# Binder substitutions against ApaG

The target is the Co2+/Mg2+ efflux protein ApaG from Flavobacteriales.

Target sequence: MTTALNSGIIISVDSRYEEKFSNPIAKLYLFSYGIRIENKNEGAIQLISRYWKITDSNTHEREVKGEGVIGEKPIIKPGESYTYRSSCDFTTDMGKMSGYYVMKNLESGLNFNVEIPEFSLIVPYKLN

Starting binder: SRRRRELRRQRRETVRRMRRILERAGGGGDIDPLDRAEALALREAYLEIYFALEAEDPENGEPFPSDDHFSLRVFAEFMQIVPSDR

A model of the two together, with the target as the first chain:
């Protein structure tokens, strides 16, 4: 689990290899990642959009940009948390993700970025 | 719960659309090129629903015997014919 604090927001990430959805023979390695977003600010925030940089072990990079997460733009009240899980697949058995969320402070109306700490996605038997 | 029932409804619809694509592929193993974009979107949608349902099961997260089993079998077959998102 990887955790970071930025702009009064705590981002925690856990990742998991999904063997049942993977097929190494077909070069399909699917991982899931869980995100927890905790609002330590005194005002409510809204998640507006996300940016991901996704790098596999053969240095192929791709980007994902999108509105919200899992079809939502959650509002997170002061002291509350929001949790979701999503997935990413690779053609190799290792990779990494990093990025940021664009958040809106609902009290001020101003947008701000919250960095997502870089995390690795590694098939468990490679961690020996 | 109301959210869990809605997620199951969305899963059934997603699986129905996957079955149509599988039928058009005709057992030959090749996706109709006109279905490629929808097939990739359906794969993504199914996985999102799957993990959302996993989070909604507070007791153990085990698959339900009938509907869950069928949905997983259709998805497993679907994964055999959908190319990796590159």
């Amino acid at each position: 689990m990887t955790t970071a604090l930025n702009s009064g927001i705590i981002i925690s990430v856990d990742s998991r290899y999904e063997e049942k959805f993977s097929n190494p023979i077909a070069k399909l390695y699917l991982f899931s990642y869980g995100i927890r977003i905790e609002n330590k600010n005194e005002g409510a925030i809204q998640l507006i959009s996300r940016y991901w940089k996704i790098t596999d072990s053969n240095t192929h990079e791709r980007e994902v940009k999108g509105e919200g997460v899992i079809g939502e733009k959650p509002i997170i009240k002061p002291g509350e948390s929001y949790t979701y899980r999503s997935s990413c697949d690779f053609t190799t058995d290792m990779g990494k993700m990093s990025g940021y969320y664009v958040m809106k402070n609902l009290e001020s109306g101003l947008n701000f970025n919250v960095e997502i700490p870089e995390f690795s996605l590694i098939v468990p038997y490679k961690l020996n | 719960s109301r959210r869990r029932r809605e997620l199951r409804r969305q899963r059934r619809e997603t699986v129905r659309r996957m079955r149509r694509i599988l039928e058009r592929a005709g057992g030959g193993g090749d996706i109709d090129p006109l279905d490629r974009a929808e097939a990739l979107a359906l794969r993504e949608a199914y996985l999102e629903i799957y993990f959302a349902l996993e989070a909604e099961d507070p007791e153990n997260g085990e698959p339900f015997p009938s509907d869950d089993h069928f949905s997983l079998r259709v998805f497993a077959e679907f994964m055999q014919i959908v190319p990796s998102d590159r």

All the structures and binding effects described here are computed, and none has been measured.

## The second helix and its neighbours

The first mutant combines Tyr50→Leu, Glu54→Leu and Asp85→Asn. In the starting binder, which is our working design, Tyr50 hydrogen-bonds to target Lys20 and lies against target Phe21, Glu54 forms a salt bridge with target Arg16, and Asp85 grazes target Asp89. The mutant ranks far worse and has no reliable pose, so its contacts cannot be read. Leucine offers neither a ring nor a charge, which may matter at both helical positions.

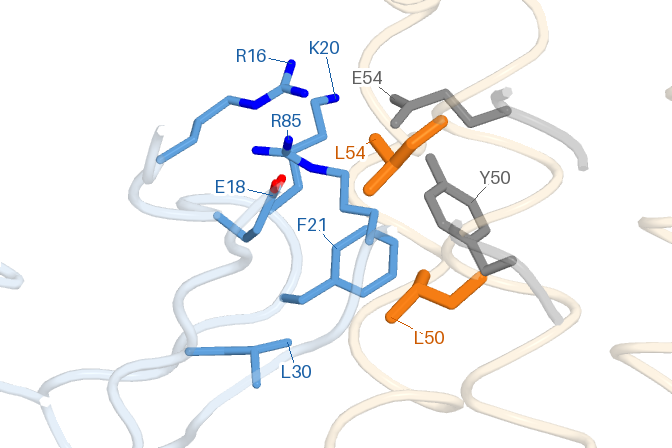
Tyr50→Leu and Glu54→Leu near target Arg16, Lys20 and Phe21, with old side chains gray, new ones orange and target residues blue. Only one of the repeated predictions is pictured each time, with dashes for its possible hydrogen bonds; the text follows the consensus of the predictions, so the two can differ.

Next come Tyr50→Arg, Glu54→Asp and Phe75→Leu. Phe75, on the third helix, joins Tyr50 against target Phe21, while Glu54 pairs with target Arg16. This combination is far inferior by the score, and its placement is uncertain. Aspartate keeps the charge but shortens the reach, and arginine could be repelled by target Lys20.

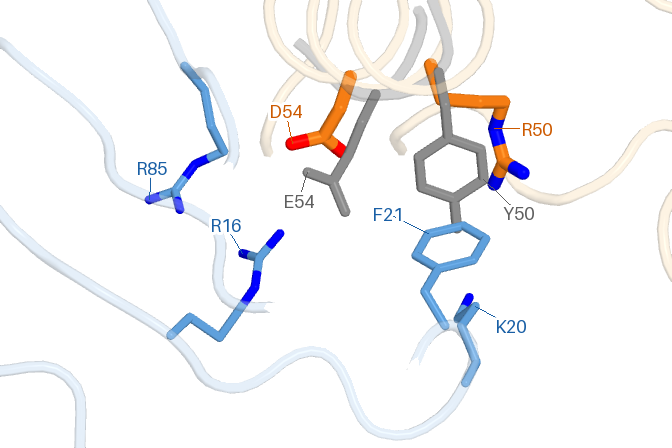
Tyr50→Arg and Glu54→Asp, laid onto the working design's pose, near target Arg16, Lys20 and Phe21.

Arg3→Phe changes a first-helix residue with no steady target contact, and Arg43→Tyr replaces the salt-bridge partner of target Asp89. The pair is expected to be a much weaker binder, with no dependable docking. The lost charge at 43 is the likelier cause, although the two are not separated.

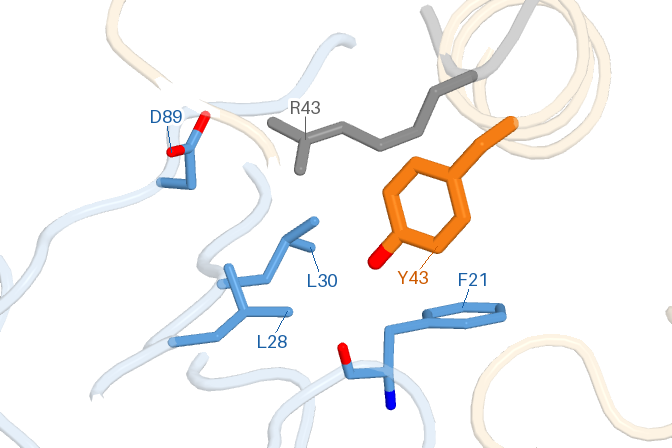
Arg43→Tyr with target Phe21, Leu28, Leu30 and Asp89.

Leu47→Val and Tyr50→Phe alter two residues resting on target Phe21. The ranking falls steeply, and the complex is poorly defined. Both changes look conservative, but valine is shorter and less comfortable in a helix, and phenylalanine lacks the hydroxyl for bonding to target Lys20.

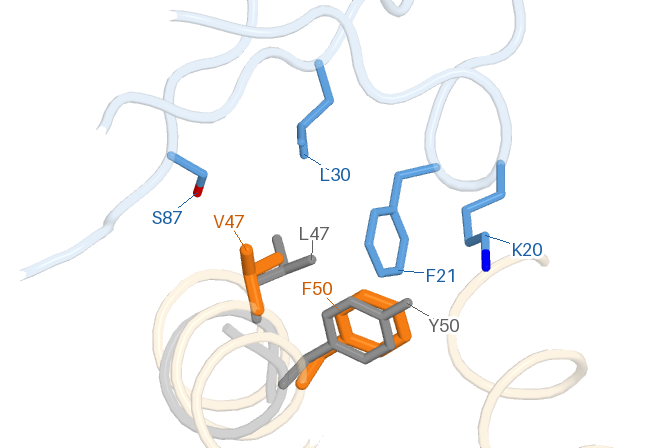
Leu47→Val and Tyr50→Phe near target Lys20, Phe21 and Leu30.

Another mutant carries Leu47→Thr, Phe51→Leu and Arg86→Lys. Leu47 meets target Phe21; Phe51 spreads across target Glu18, Phe21, Ser32 and Arg85; and the binder's Arg86 brushes target Thr91. By the score it is much inferior, and no convincing pose emerges. Shrinking two hydrophobic residues a helical turn apart probably leaves this face underpacked.

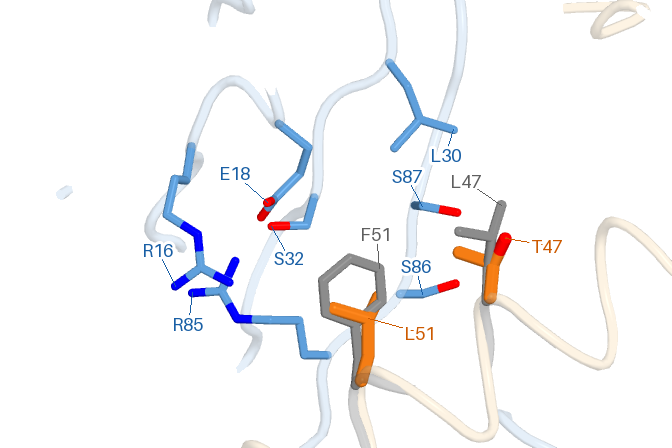
Leu47→Thr and Phe51→Leu, superposed on the working design's pose, near target Glu18, Leu30, Ser32 and Arg85.

## Around target Phe21

Tyr50→Leu, Glu54→Val and Phe75→Trp change both rings' contacts with target Phe21 and the acid paired with target Arg16. Much weaker binding is expected, and the model cannot place the binder securely. Whatever tryptophan contributes, it evidently does not offset the other changes.

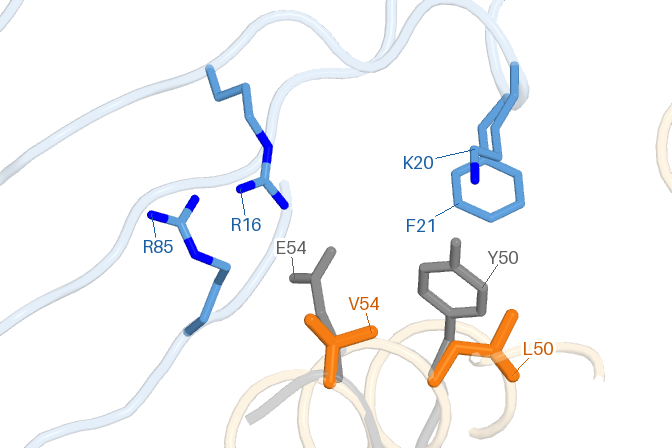
Tyr50→Leu and Glu54→Val, overlaid on the working design's pose, near target Arg16, Lys20 and Phe21.

Leu47→Phe and Leu72→Ile replace two leucines touching target Phe21, while Arg86→Tyr changes the tail residue beside target Thr91. This mutant ranks much worse, without a trustworthy pose. A ring at 47 may crowd the interface, but there are no contacts to confirm that.

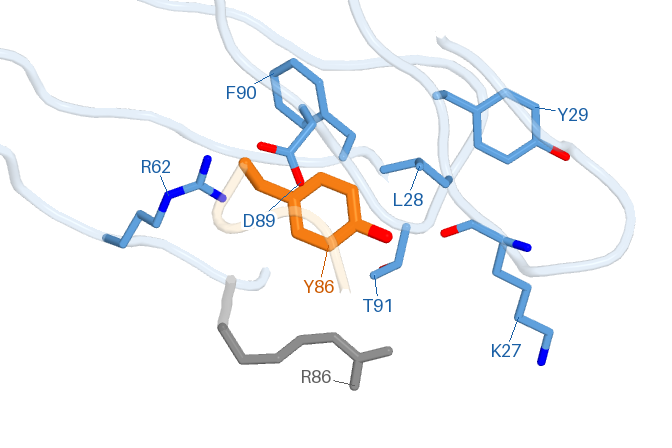
Arg86→Tyr, set onto the working design's pose, with target Arg62, Asp89, Phe90 and Thr91.

With Tyr50→Gln and Phe75→Met, two rings against target Phe21 become flexible chains. The result is far inferior by the score, and its binding mode is unresolved. Glutamine can still hydrogen-bond and methionine is still hydrophobic, so the missing ingredient may be a flat, rigid packing surface.

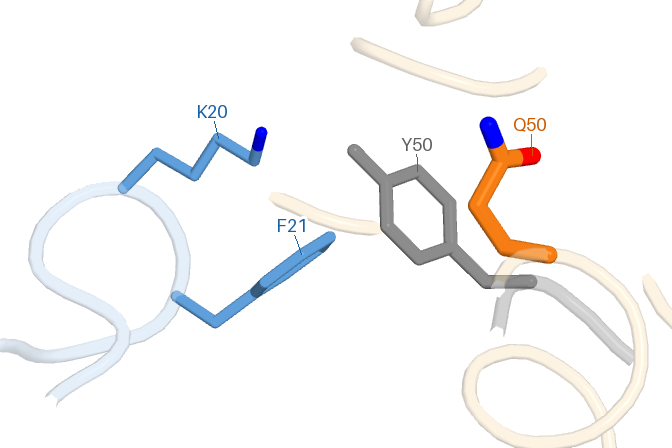
Tyr50→Gln beside target Lys20 and Phe21.

Leu47→Glu and Tyr50→Trp again change neighbours of target Phe21. The prediction is for a far weaker binder of uncertain orientation. Burying a carboxylate at 47 would be costly, which makes the larger ring at 50 hard to judge.

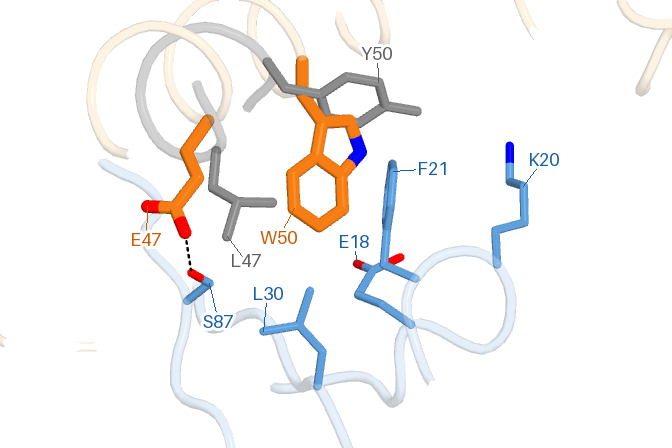
Leu47→Glu and Tyr50→Trp near target Lys20, Phe21 and Leu30.

## Target Asp89 and the central patch

Arg43→Asn changes the partner of target Asp89, and Phe75→Val changes a ring against target Phe21. Together they rank worse, with no well-determined pose. Asparagine is short and neutral and valine covers little surface, so either could account for it.

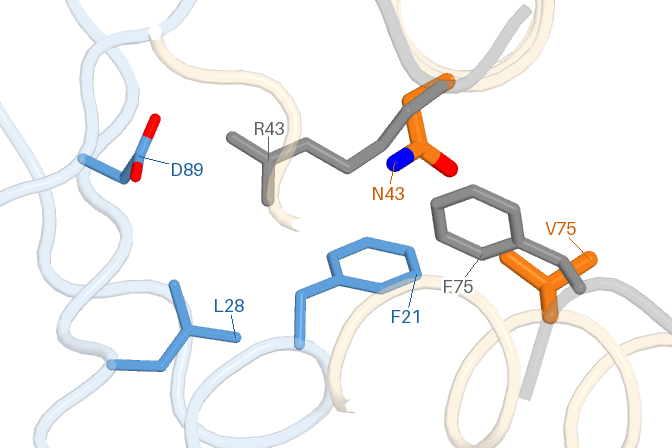
Arg43→Asn and Phe75→Val with target Phe21, Leu28 and Asp89.

Arg43→His, Tyr50→Ala and Arg86→Gln affect the contacts with target Asp89, with target Lys20 and Phe21, and with target Thr91, respectively. Binding is expected to be much weaker, and the docking is unreliable. Histidine is mostly uncharged at neutral pH, and alanine removes nearly all of the tyrosine's surface, so two anchors are probably weakened at once.

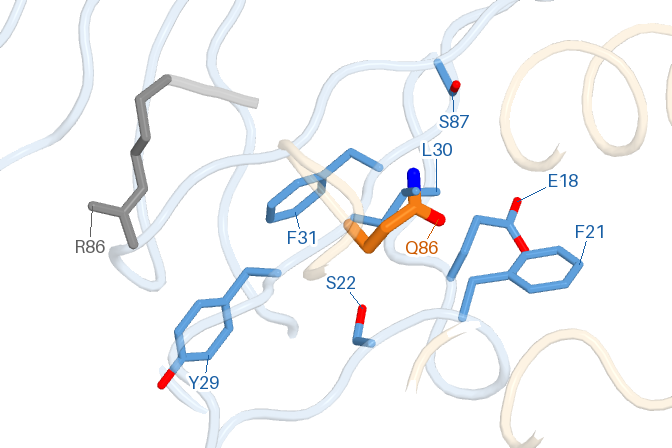
Arg86→Gln, laid onto the working design's pose, with target Phe21, Tyr29, Leu30 and Ser87.

Arg3→Tyr, at a position without steady target contact, accompanies Phe51→Asn and Phe75→Val, which replace rings touching target Phe21. The mutant is greatly inferior by the score and finds no settled position. A small amide seems a poor replacement for the broad contact that Phe51 makes.

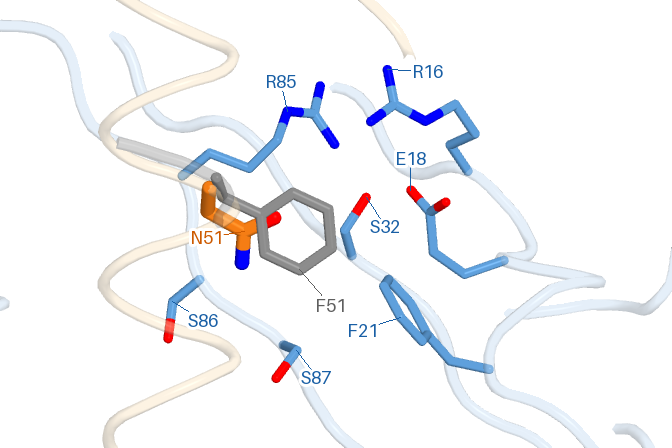
Phe51→Asn, superposed on the working design's pose, among target Glu18, Phe21, Ser32 and Arg85.

## The tail and the rim

Glu54→Gln neutralizes the partner of target Arg16, while Asp85→Pro and Arg86→Ser alter the tail's light contacts with target Asp89 and Thr91. This one ranks worse, and its pose is doubtful. Glutamine preserves glutamate's shape, which suggests a role for the charge, though the altered tail could also be responsible. The starting binder remains the working design.

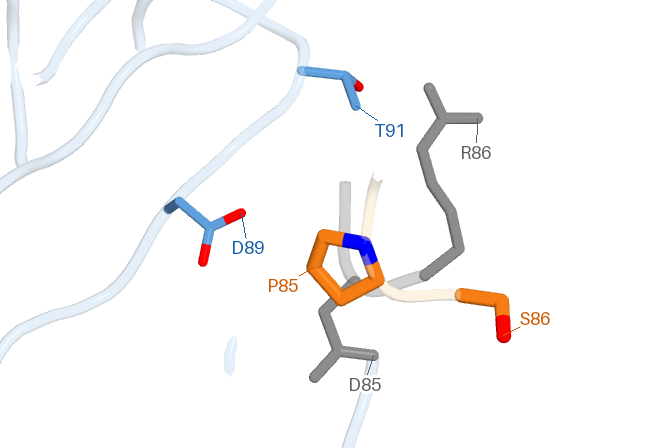
Asp85→Pro and Arg86→Ser near target Asp89 and Thr91.

Tyr46→Phe, Glu48→His and Pro83→Gln all replace residues with no steady target contact. The mutant is superior by the score and becomes the working design. Phe46 still makes no steady contact, but His48 lies against target Ile70 and hydrogen-bonds to target Ser86. Gln83 rests on target Leu28 and bonds to the backbone of target Ala26 and Lys27, which proline's side chain cannot do. The gain plausibly comes from extending the rim while leaving the centre intact, though no single substitution can be credited.

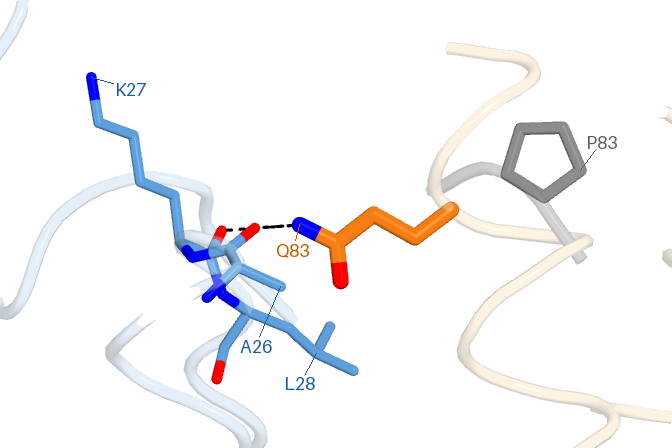
Pro83→Gln beside target Ala26, Lys27 and Leu28.

## The charged flanks and the third helix

On this background come Tyr50→Phe, Glu54→Arg and Phe75→Ala. Tyr50 bonds to target Lys20 and contacts both it and Phe21, Glu54 pairs with target Arg16, and Phe75 leans on target Phe21. The mutant is expected to be a weaker binder and is set aside.

Phe50 keeps the contact with target Phe21 but loses Lys20, and Ala75 hardly reaches Phe21. Arg54 finds a salt bridge with target Glu18, yet lies against target Arg16 and near target Arg85, both of like charge. Elsewhere, the binder's Phe46 and Met79 pick up target Phe21, and Gln80 meets target Asn23. Met79 leaves target Leu28, and Gln83 loses its bond to target Lys27. Repulsion and thinner packing probably outweigh the new contacts.

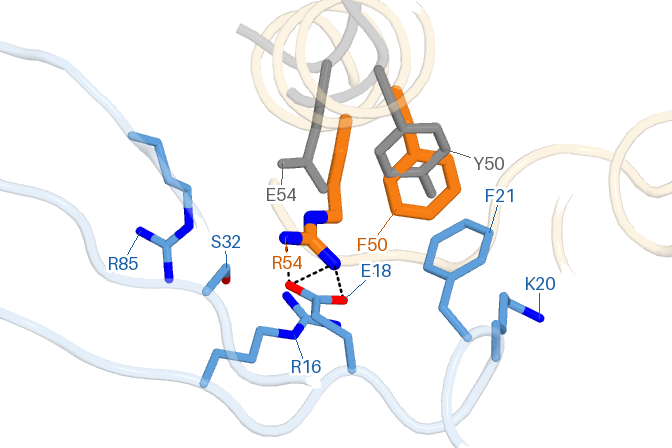
Tyr50→Phe and Glu54→Arg with target Arg16, Glu18, Lys20, Phe21 and Arg85.

Arg43→Lys and Leu72→Ala change the working design's salt-bridge partner for target Asp89 and a leucine against target Phe21. This mutant ranks far better, and both substitutions are kept. Lys43 preserves the salt bridge, while Ala72 only grazes target Lys20. The binder's Phe46 and Phe64 now meet target Phe21, and Phe75 gains target Leu30, although Gln83 loses its bond to target Lys27. Trimming residue 72 may let the rings settle around Phe21, but the lysine's share cannot be separated out.

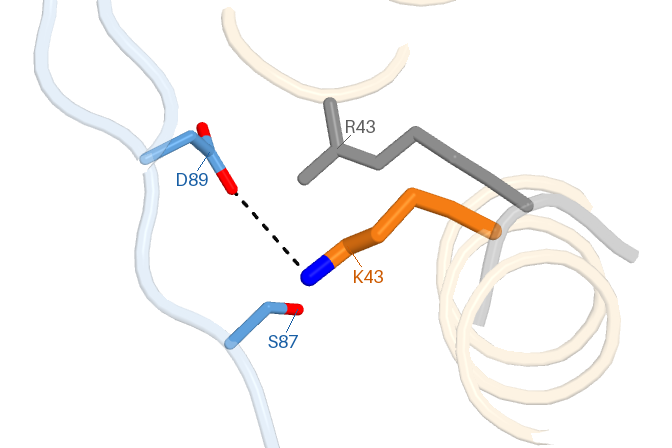
Arg43→Lys with target Ser87 and Asp89.

## What the target wants

The best design carries Arg43→Lys, Tyr46→Phe, Glu48→His, Leu72→Ala and Pro83→Gln. It ranks far better than the start, and its interface is predicted with confidence.

Final binder: SRRRRELRRQRRETVRRMRRILERAGGGGDIDPLDRAEALALKEAFLHIYFALEAEDPENGEPFPSDDHFSARVFAEFMQIVQSDR

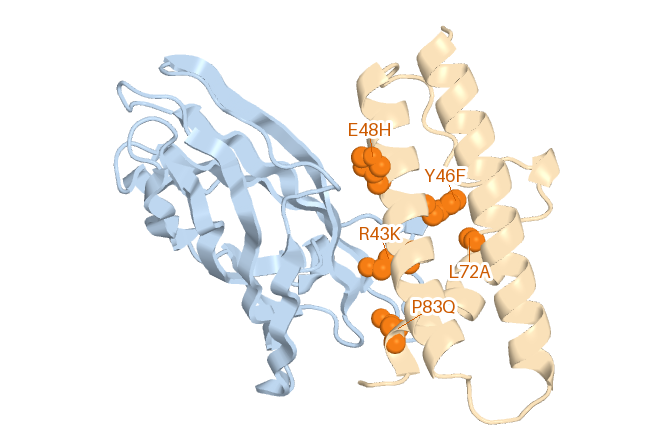
The whole final complex, with the target pale blue, the binder pale orange and side chains that differ from the start as orange spheres.

The predictions favor a hydrophobic, largely aromatic enclosure for target Phe21, built from the binder's Phe46, Leu47, Tyr50, Pro63, Phe64 and Phe75. Leu47 and Phe75 extend it to target Leu30, and Phe75 and Met79 to target Leu28. Beside it, Phe51 covers target Glu18, Ser32 and Arg85. Position 72 can be small.

On the flanks, they favor a long positive side chain at 43 for target Asp89 and glutamate at 54 for target Arg16. At the rim, His48 contacts target Ile70, Gln80 bonds to the backbone of target Ala26, and Gln83 now bonds to target Asp89 and the backbone of Phe90. The binder's Arg86 also pairs with target Asp89, despite lying near target Arg62.

The predictions disfavor neutralizing 43, shortening, neutralizing or reversing the acid at 54, and replacing Leu47, Tyr50, Phe51 or Phe75, even conservatively. Because every mutant carries several substitutions, these preferences are firmer as a pattern than at any single position.